Biochemist: The target is a thioredoxin family protein from Dependentiae bacterium, and the chain shown may be one domain of it.

Target sequence: MNFKTIALTFVLCSTSLLLAHPTYLTSVEKYNSLFNSSKPMITMYTSPSCGPCMQMKPDFYKASNTHTDISFCLVEINKPEMKDLTQRLQIQSIPTIILSCDGKIIARTRGRLTKRELEQEITQFKDALAQRSKKSQETTKKLVPSADKNVKKAPVVRK

Starting nanobody, numbered sequentially along its chain: QVQLQESGGGLVQAGGSLRLSCAASGRTSSIGIVGWFRQAPGKEREFVATVRLADDITVYADFVKGRFTLSRDNAKNMVYLQMNSLKPEDTAVYYCGADRTKEPLFLSRQYDYWGQGTQVTVSS

Backbone model:
């Protein structure tokens, strides 16, 4: 059956952990699919004529091989097919990094990142996602609840 | 255009608590994010915590490990950092930063507005 052949192809792809690399996005539809998925996504906005972008790319590629739980993507702002996206996101300078998950932007950083800064951003991004999974609303409630909530838990309870 | 003033620093023994305040004034309606950073002598300013003002989503640096809590009072344009279980390594000048962007910013160089800082000293 053709599906079993597809399964064999998938198994060969699973041996490619060392072959992971960023995906160039050339359509808004593909961007939207990844942006709205549950897999975390890091998108670098770039162009071939951007020196600081080219200096950052090797570290971006290395990070994609290390953090396989994240989709690393590249968008070239000089491509007309991506213009509506880059305008909507207000990409005003490059390189720009946008970190997103589940249809939400979690963080943004403008300008070239050093290797250390990029890894710090990725670490903090994962921490932010973990904090959201543990109900980020809990942090807000801890800060806002009335000061006498614990006092009310002292009243005598009747049978 | 936006002015920030930190307060609440001081000297405290290890294990103690402090609450830092960041008062914002001026064109505060343009601010989308507020962050706390700290800087020990000879070190780079490092991320502590940030809050997105639209929905109070907060992010903490890993070293915080639940010891610090961000809160705010929108009516007073105040952001607070409650610091518990303080350690000598928490000794630093603490800075409040703010920016117009509507997404969290983890790097200090991304923030446009800064207070003058408040000293926190934790004795062993």
């Amino acid at each position: 059956m053709n599906f079993k052949t597809i399964a064999l192809t998938f198994v060969l792809c699973s041996t490619s952990l060392l072959l992971a690399h960023p995906t160039y996005l050339t359509s808004v539809e593909k961007y939207n699919s990844l942006f709205n998925s549950s897999k975390p996504m890091i998108t670098m906005y770039t162009s071939p004529s951007c020196g600081p972008c080219m200096q950052m790319k090797p570290d971006f590629y290395k990070a994609s091989n290390t953090h396989t739980d994240i989709s690393f993507c590249l968008v070239e702002i000089n491509k007309p097919e991506m213009k509506d996206l880059t305008q909507r996101l207000q990409i005003q300078s490059i390189p720009t990094i946008i970190l997103s998950c589940d249809g939400k932007i979690i963080a943004r950083t403008r300008g070239r990142l050093t290797k250390r800064e990029l890894e710090q951003e990725i670490t903090q991004f994962k921490d932010a996602l973990a904090q959201r999974s543990k109900k980020s609303q809990e942090t807000t409630k801890k800060l806002v609840p009335s000061a006498d909530k614990n006092v009310k838990k002292a009243p005598v309870v009747r049978k | 255009q936006v002015q920030l003033q930190e307060s609440g620093g001081g000297l405290v023994q290890a294990g103690g608590s402090l609450r830092l305040s960041c008062a914002a004034s001026g064109r505060t309606s343009s601010i989308g994010i507020v962050g706390w950073f700290r800087q020990a002598p000879g070190k780079e300013r490092e991320f502590v915590a940030t809050v997105r003002l639209a929905d109070d989503i907060t992010v903490y640096a890993d070293f915080v490990k639940g010891r610090f809590t961000l809160s705010r009072d929108n009516a007073k344009n105040m952001v607070y950092l409650q610091m518990n279980s303080l350690k000598p390594e928490d000794t630093a000048v603490y800075y409040c930063g703010a920016d117009r962007t509507k997404e969290p910013l983890f790097l200090s160089r991304q923030y446009d507005y800064w207070g003058q800082g408040t000293q926190v000293t934790v004795s062993s």

Every call on binding here comes from interface scores on predicted structures, so the structures and outcomes alike are computed, not measured.

The first step is the edit Phe106Leu, in the binder's third binding loop, CDR3. In the starting design, which is the first reference, the Phe106 ring lies against the target's Ala107, Glu121 and Gln124. Can a smaller, non-aromatic side chain do the same job?

Structural biologist: The edit is predicted to weaken binding by a large margin, so the starting design stays the reference. The model no longer settles on a trustworthy placement of the binder, so Leu106 has no contacts worth reading. Leucine is still greasy, which suggests that the size and flat face of the aromatic ring matter here, not just its dislike of water.

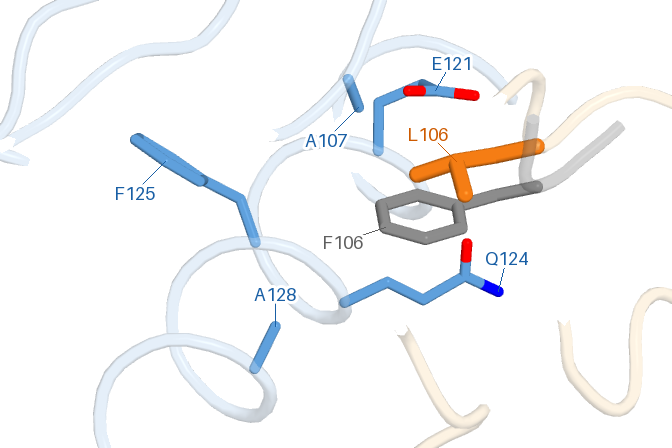
Phe106Leu, with the old side chain in gray, the new one in orange, and the target's Ala107, Glu121, Gln124, Phe125 and Ala128 in blue. In every panel, a dashed line is a polar contact in that particular model; some don't hold up in repeat predictions, and the text doesn't count them.

Biochemist: Next is Pro104Asn, also in CDR3. Pro104 rests on the target's Ile106, and its backbone hydrogen-bonds with the backbone of Arg108. What happens when a polar amide takes its place?

Structural biologist: Pro104Asn is a far poorer predicted binder, and the reference is unchanged. The binder shifts, and Asn104 is left with only a marginal contact to Arg108. Elsewhere, binder Arg52 gains a hydrogen bond to the backbone of Ile106, and Ile57 now meets Ala128 and Arg132, while Tyr60 loses its backbone hydrogen bond to Gln131. A likely reason is that a polar side chain is a poor partner for the nonpolar Ile106.

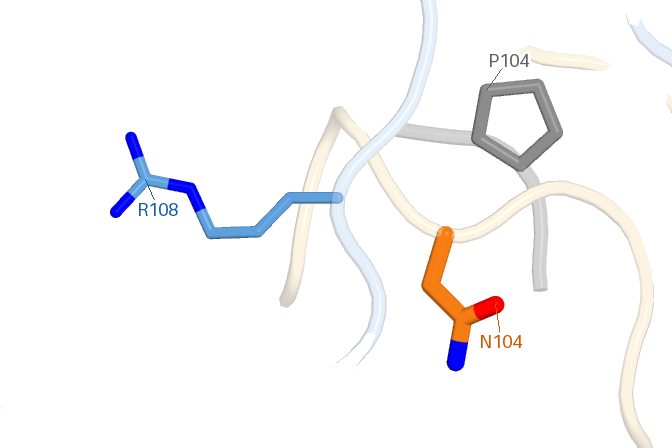
Pro104Asn, with the old binder laid onto the new pose and the target's Arg108 drawn.

Biochemist: The third step is Glu103Val, one residue earlier in CDR3. Glu103 lies along Ile105 and Ala107 of the target and forms a salt bridge with Arg108. Valine keeps some nonpolar surface but gives up the charge.

Structural biologist: This edit is predicted to be neutral, and the reference stays as it was. Val103 still touches Ile105, Ala107 and Arg108, now without a salt bridge. Binder Asp112 picks up a salt bridge with the target's Arg110. Perhaps the nonpolar contact and that new charge pair together offset the lost one, though the model can't separate the two.

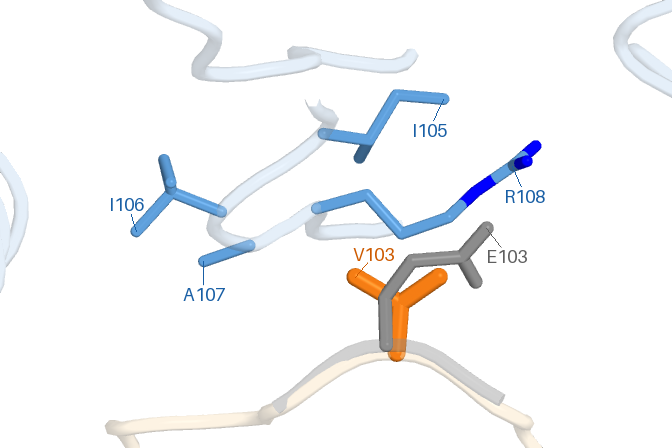
Glu103Val, with the target's Ile105, Ile106, Ala107 and Arg108 drawn.

Biochemist: Back to position 106 with Phe106Arg. The ring still sits against Ala107, Glu121 and Gln124, and one of those is acidic. Could a long, positive side chain pair with Glu121?

Structural biologist: Phe106Arg scores far below the reference and is not carried forward. The binder's placement becomes unreliable again, so no pairing with Glu121 can be claimed. Leucine lacked the ring and so does arginine, which fits the idea that this spot needs an aromatic side chain. A possible charge partner nearby doesn't appear to make up for it.

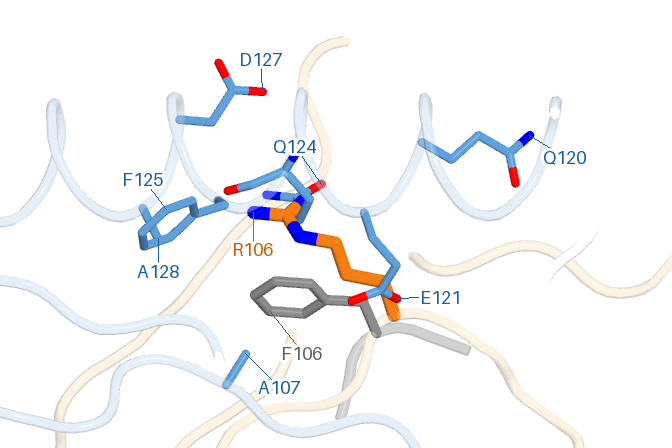
Phe106Arg, with the variant laid onto the earlier design's pose and the target's Ala107, Gln120, Glu121, Gln124, Phe125, Asp127 and Ala128 drawn.

Biochemist: Now the far end of CDR3, with Gln110Trp. The Gln110 side chain touches Thr109 and hydrogen-bonds to the backbone of Arg110 on the target. Tryptophan offers far more surface.

Structural biologist: It is predicted to bind far worse, so Gln110 remains in the reference. No dependable pose comes out of the model, and the fate of the individual contacts is unknown. The probable trouble is bulk, together with the loss of an amide suited to hydrogen bonding with the target's backbone.

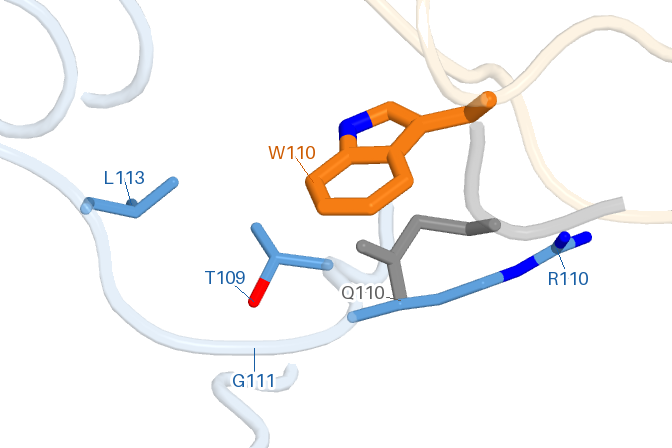
Gln110Trp, with the target's Thr109, Arg110, Gly111 and Leu113 drawn.

Biochemist: The same position gets a gentler edit, Gln110Asn. The starting contacts are again Thr109 and the backbone of Arg110. Asparagine keeps the amide but is shorter.

Structural biologist: Gln110Asn is a better predicted binder than the starting design, and it becomes the new reference. The pose shifts. Asn110 touches Thr109 and Arg110, its side chain still hydrogen-bonds to the backbone of Arg110, and its own backbone now bonds to Arg110 as well. Leu107 also gains contact with Thr109. A compact amide seems to suit this stretch, where the bulky ring of tryptophan did not.

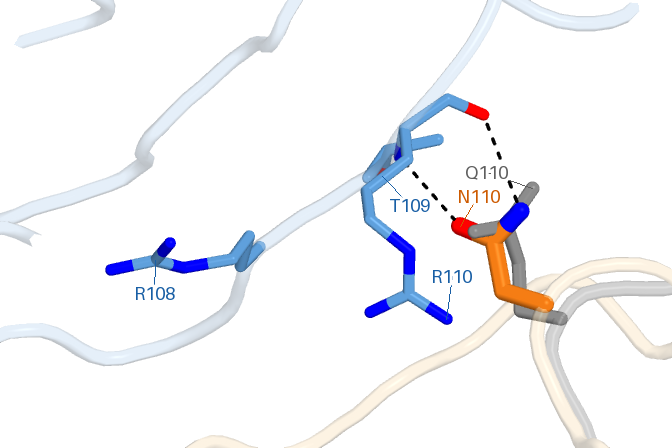
Gln110Asn, with the target's Arg108, Thr109 and Arg110 drawn.

Biochemist: With Asn110 in place, the next edit is Leu107Tyr. In this reference, Leu107 rests against the target's Thr109. Tyrosine is larger and brings a hydroxyl.

Structural biologist: The prediction is a large loss of binding, and the reference keeps Leu107. The model can't place this variant with any assurance, so Tyr107 has no contacts to describe. The extra size is the likeliest problem, since leucine fills the spot with a smaller nonpolar side chain.

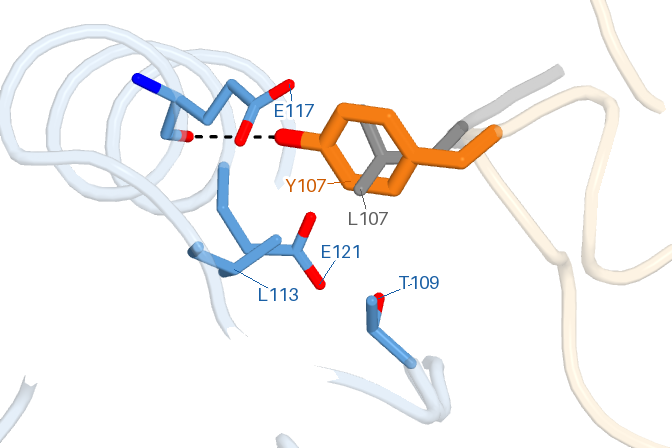
Leu107Tyr, with the target's Thr109, Leu113, Glu117 and Glu121 drawn.

Biochemist: Position 104 returns with Pro104Leu. In the current reference, Pro104 touches Ile106 and Ala107, and its backbone still bonds with that of Arg108. Asparagine did badly here, so does a nonpolar side chain fare differently?

Structural biologist: Pro104Leu is predicted to strengthen binding, and it joins Asn110 in the reference. Leu104 keeps its contact with Ile106 and Ala107, and its backbone now bonds with the backbones of both Ile106 and Arg108. The pose moves too: Ile57 reaches Ala128, Gln131 and Arg132, while Glu44 loses a salt bridge with Arg116 and Tyr60 loses backbone hydrogen bonds to Gln124 and Gln131. A nonpolar side chain probably suits Ile106 and Ala107 better than the polar amide did.

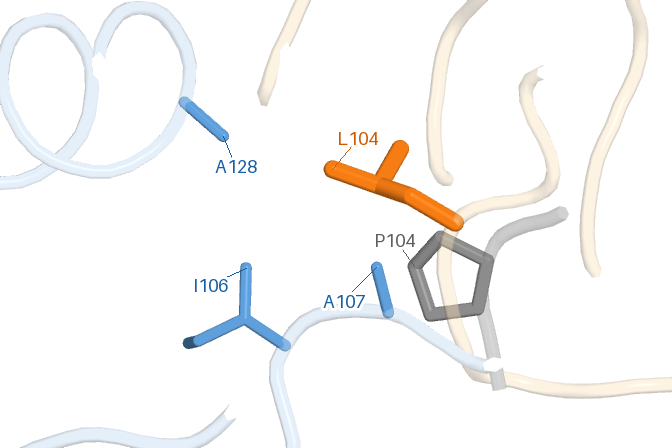
Pro104Leu, with the target's Ile106, Ala107 and Ala128 drawn.

Biochemist: Now the second binding loop, CDR2, with Asp56Tyr. Asp56 only grazes the target's Lys135. Does swapping an acid for an aromatic ring matter there?

Structural biologist: The edit makes no real difference to predicted binding, so the reference stands. Tyr56 grazes Lys135 just as lightly, while the backbone of neighbouring Asp55 gains a hydrogen bond to that lysine. Position 56 probably sits too far toward the edge for its side chain to count for much.

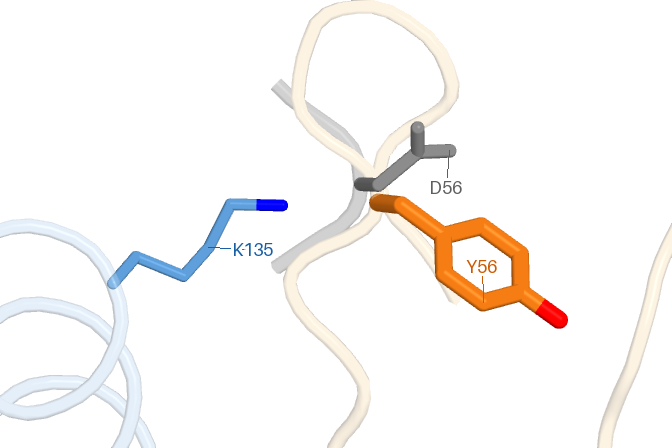
Asp56Tyr, with the target's Lys135 drawn.

Biochemist: The first binding loop, CDR1, comes next with Ser29Gln. Ser29 touches Lys159, near the end of the target chain. Glutamine is longer and still uncharged.

Structural biologist: Ser29Gln scores level with the reference, which is kept. Gln29 has no lasting contact with the target, so the touch on Lys159 is gone at no predicted cost. That contact was probably contributing little.

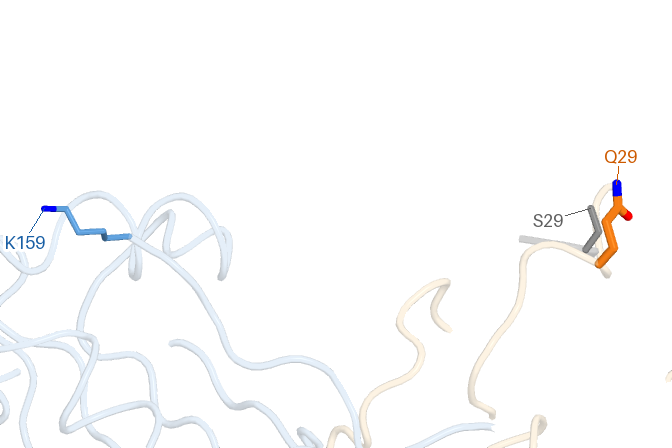
Ser29Gln, with the target's Lys159 drawn.

Biochemist: At the same serine, the edit is now Ser29Asp. The old contact is again Lys159, and this time the new side chain carries a negative charge that could attract a lysine.

Structural biologist: The prediction is neutral once more, and the reference doesn't change. Asp29 forms no stable contact with Lys159 despite the opposite charges. Binder Arg52 also moves away from the target's Arg132, which eases a crowding of like charges, yet the score stays flat. As with glutamine, the side chain at 29 appears to be peripheral.

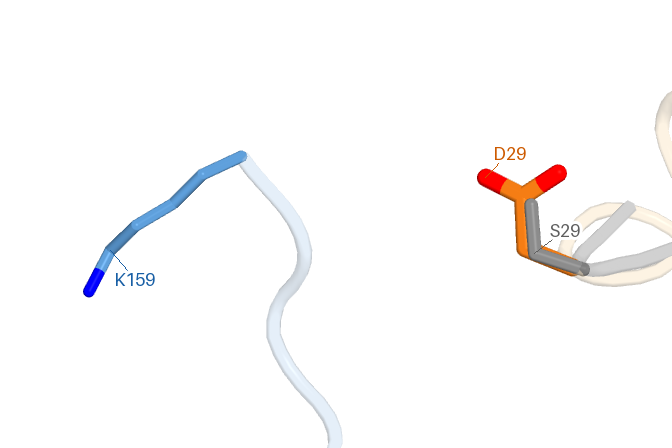
Ser29Asp, with the target's Lys159 drawn.

Biochemist: One residue along in CDR1 is Ser30Asp. Ser30 has no steady contact with the target to begin with. Can an added negative charge create one?

Structural biologist: It doesn't, and the edit is predicted to be neutral, leaving the reference in place. Asp30 remains without a steady partner, and Arg52 again moves off Arg132. A side chain that doesn't meet the target before or after the edit would be expected to change little.

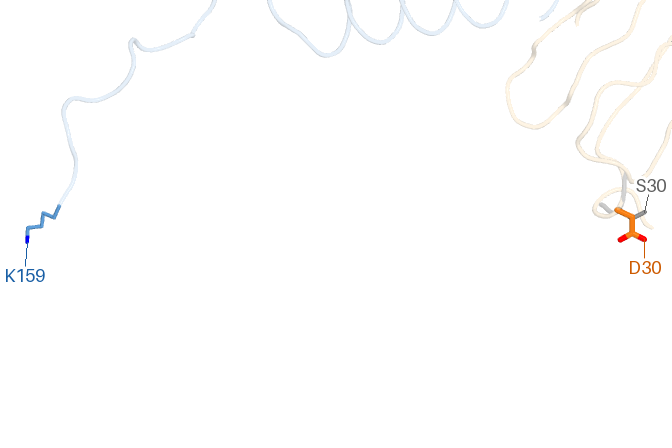
Ser30Asp, with the target's Lys159 drawn.

Biochemist: Return to CDR3 for Glu103Asp. In this reference, Glu103 lies along Ile105, Ala107 and Arg108 and holds its salt bridge with Arg108. Aspartate has the same charge on a shorter side chain.

Structural biologist: Glu103Asp is predicted to be beneficial, and the reference now carries Asp103, Leu104 and Asn110. Asp103 keeps every contact that Glu103 had, including the salt bridge. The pose shifts around it: the Arg52 side chain hydrogen-bonds to the backbone of Ile105 and leaves Arg132, and Leu105 now touches Arg108. Since the residue's own contacts are unchanged, the gain may come from the way the shorter acid lets its surroundings settle.

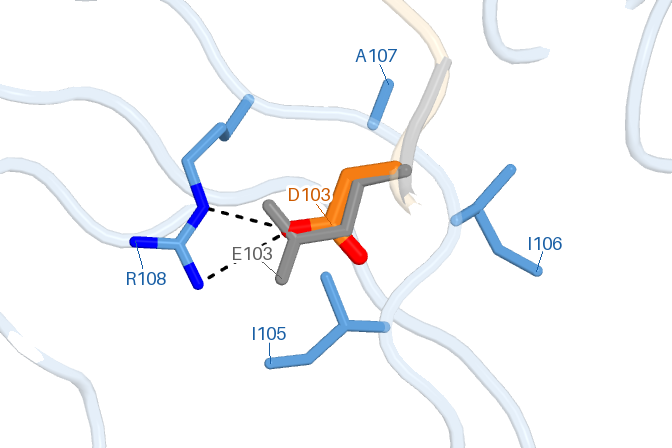
Glu103Asp, with the target's Ile105, Ile106, Ala107 and Arg108 drawn.

Biochemist: Ser29Asp is tried again on this changed reference. Ser29 no longer has a steady contact with the target. Does the new setting alter the answer?

Structural biologist: No, predicted binding is about the same, and Ser29 stays in the reference. Asp29 finds no steady partner either, although Arg52 drifts back toward the like-charged Arg132. The result fits the earlier picture of position 29 as a bystander.

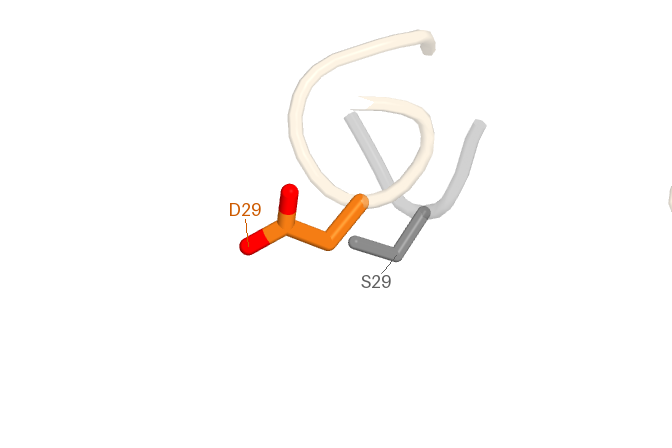
Ser29Asp in the newer reference, with no target residue close enough to be drawn.

Biochemist: In CDR2, the edit is Thr58Ile. Thr58 makes only a slight contact with the target's Gln131. Isoleucine removes the hydroxyl and adds nonpolar bulk.

Structural biologist: Thr58Ile neither gains nor loses in the prediction, so it isn't adopted. Ile58 makes the same slight contact with Gln131, and Arg52 again comes near Arg132. With so little contact either way, the character of this side chain probably matters little.

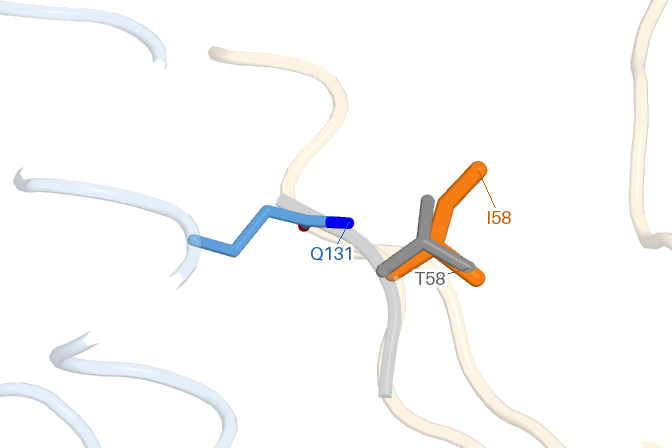
Thr58Ile, with the target's Gln131 drawn.

Biochemist: Arg52 itself changes next, with Arg52Tyr in CDR2. In the reference, its side chain hydrogen-bonds to the backbone of Ile105. Can tyrosine replace it?

Structural biologist: Arg52Tyr is predicted to be strongly deleterious, and Arg52 is retained. Tyr52 only skims Arg132, and the hydrogen bond to Ile105 is gone, as is the contact between Leu105 and Arg108. Asp55 gains a salt bridge with Arg132 and a backbone hydrogen bond to Lys135, but these don't rescue the score. Losing arginine's hydrogen bond to the strand is the likely cost.

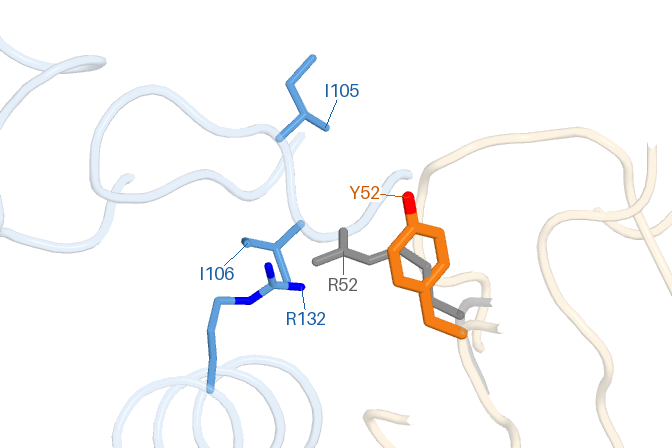
Arg52Tyr, with the target's Ile105, Ile106 and Arg132 drawn.

Biochemist: Then comes Asp103Asn. Asp103 touches Ile105, Ala107 and Arg108 and forms the salt bridge with Arg108. Asparagine is nearly the same size but has no charge, so this is a fairly clean test of the charge.

Structural biologist: Asp103Asn is a poorer predicted binder, though the drop is not among the largest, and the reference keeps Asp103. Asn103 still touches Ala107 and Arg108 but loses the salt bridge and the contact with Ile105. The missing negative charge opposite Arg108 is the probable reason.

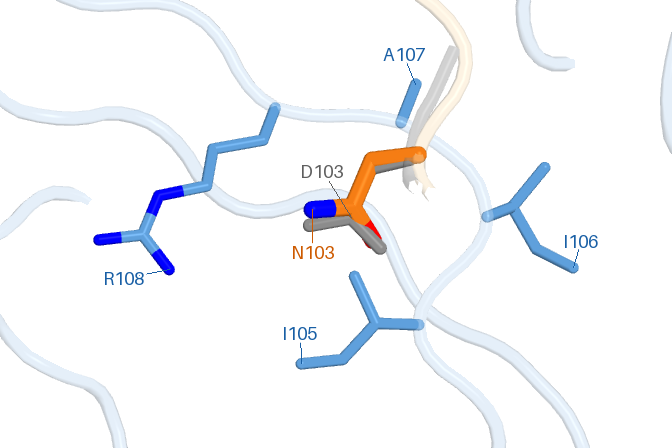
Asp103Asn, with the target's Ile105, Ile106, Ala107 and Arg108 drawn.

Biochemist: Which design stands at the end, and how does it compare with the start?

Structural biologist: The last reference is the best overall. It combines Glu103Asp, Pro104Leu and Gln110Asn, and it is predicted to bind far better than the starting design.

Final nanobody: QVQLQESGGGLVQAGGSLRLSCAASGRTSSIGIVGWFRQAPGKEREFVATVRLADDITVYADFVKGRFTLSRDNAKNMVYLQMNSLKPEDTAVYYCGADRTKDLLFLSRNYDYWGQGTQVTVSS

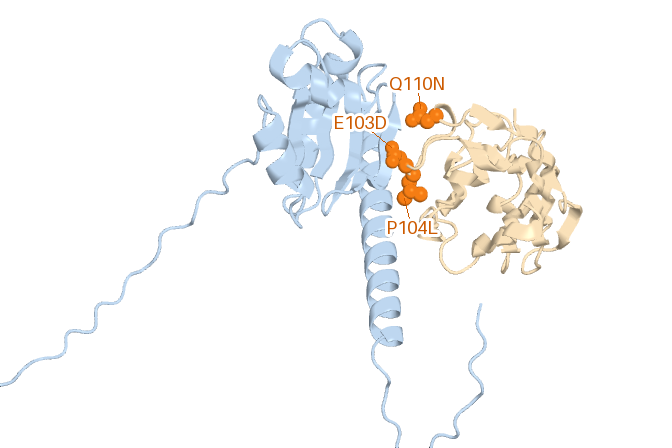
The whole final complex, with the target in pale blue, the binder in pale orange, and the side chains that differ from the start as orange spheres.

Biochemist: So what does this target want from a binder?

Structural biologist: The predictions favor a CDR3 that runs along the target's strand from Ile105 to Arg110 and also reaches the helix that follows. Position 106 wants an aromatic ring against Ala107, Glu121 and Gln124, as both leucine and arginine fare far worse. Position 107 favors leucine over the bulkier tyrosine. Position 104 wants a nonpolar side chain facing Ile106 and Ala107: leucine improves on proline, and asparagine is to be avoided.

At 103, a short acid facing Arg108 does best. Aspartate beats glutamate and asparagine falls below aspartate, but valine matched glutamate in an earlier reference, so charge isn't the whole story. At 110, a compact amide that bonds with Arg110 is favored, and tryptophan is to be avoided. In CDR2, Arg52 is worth keeping for its hydrogen bond to the backbone of Ile105, at least in preference to tyrosine.

Two other features of the final model were never tested by an edit: Arg109, which forms a salt bridge with Glu117, and Ile57 and Val59, which lie against the helix around Ala128. Keeping them is the cautious choice. Positions 29, 30, 56 and 58 tolerate the edits tried but offer no predicted gain, so effort is better spent on the side chains that face the strand and helix.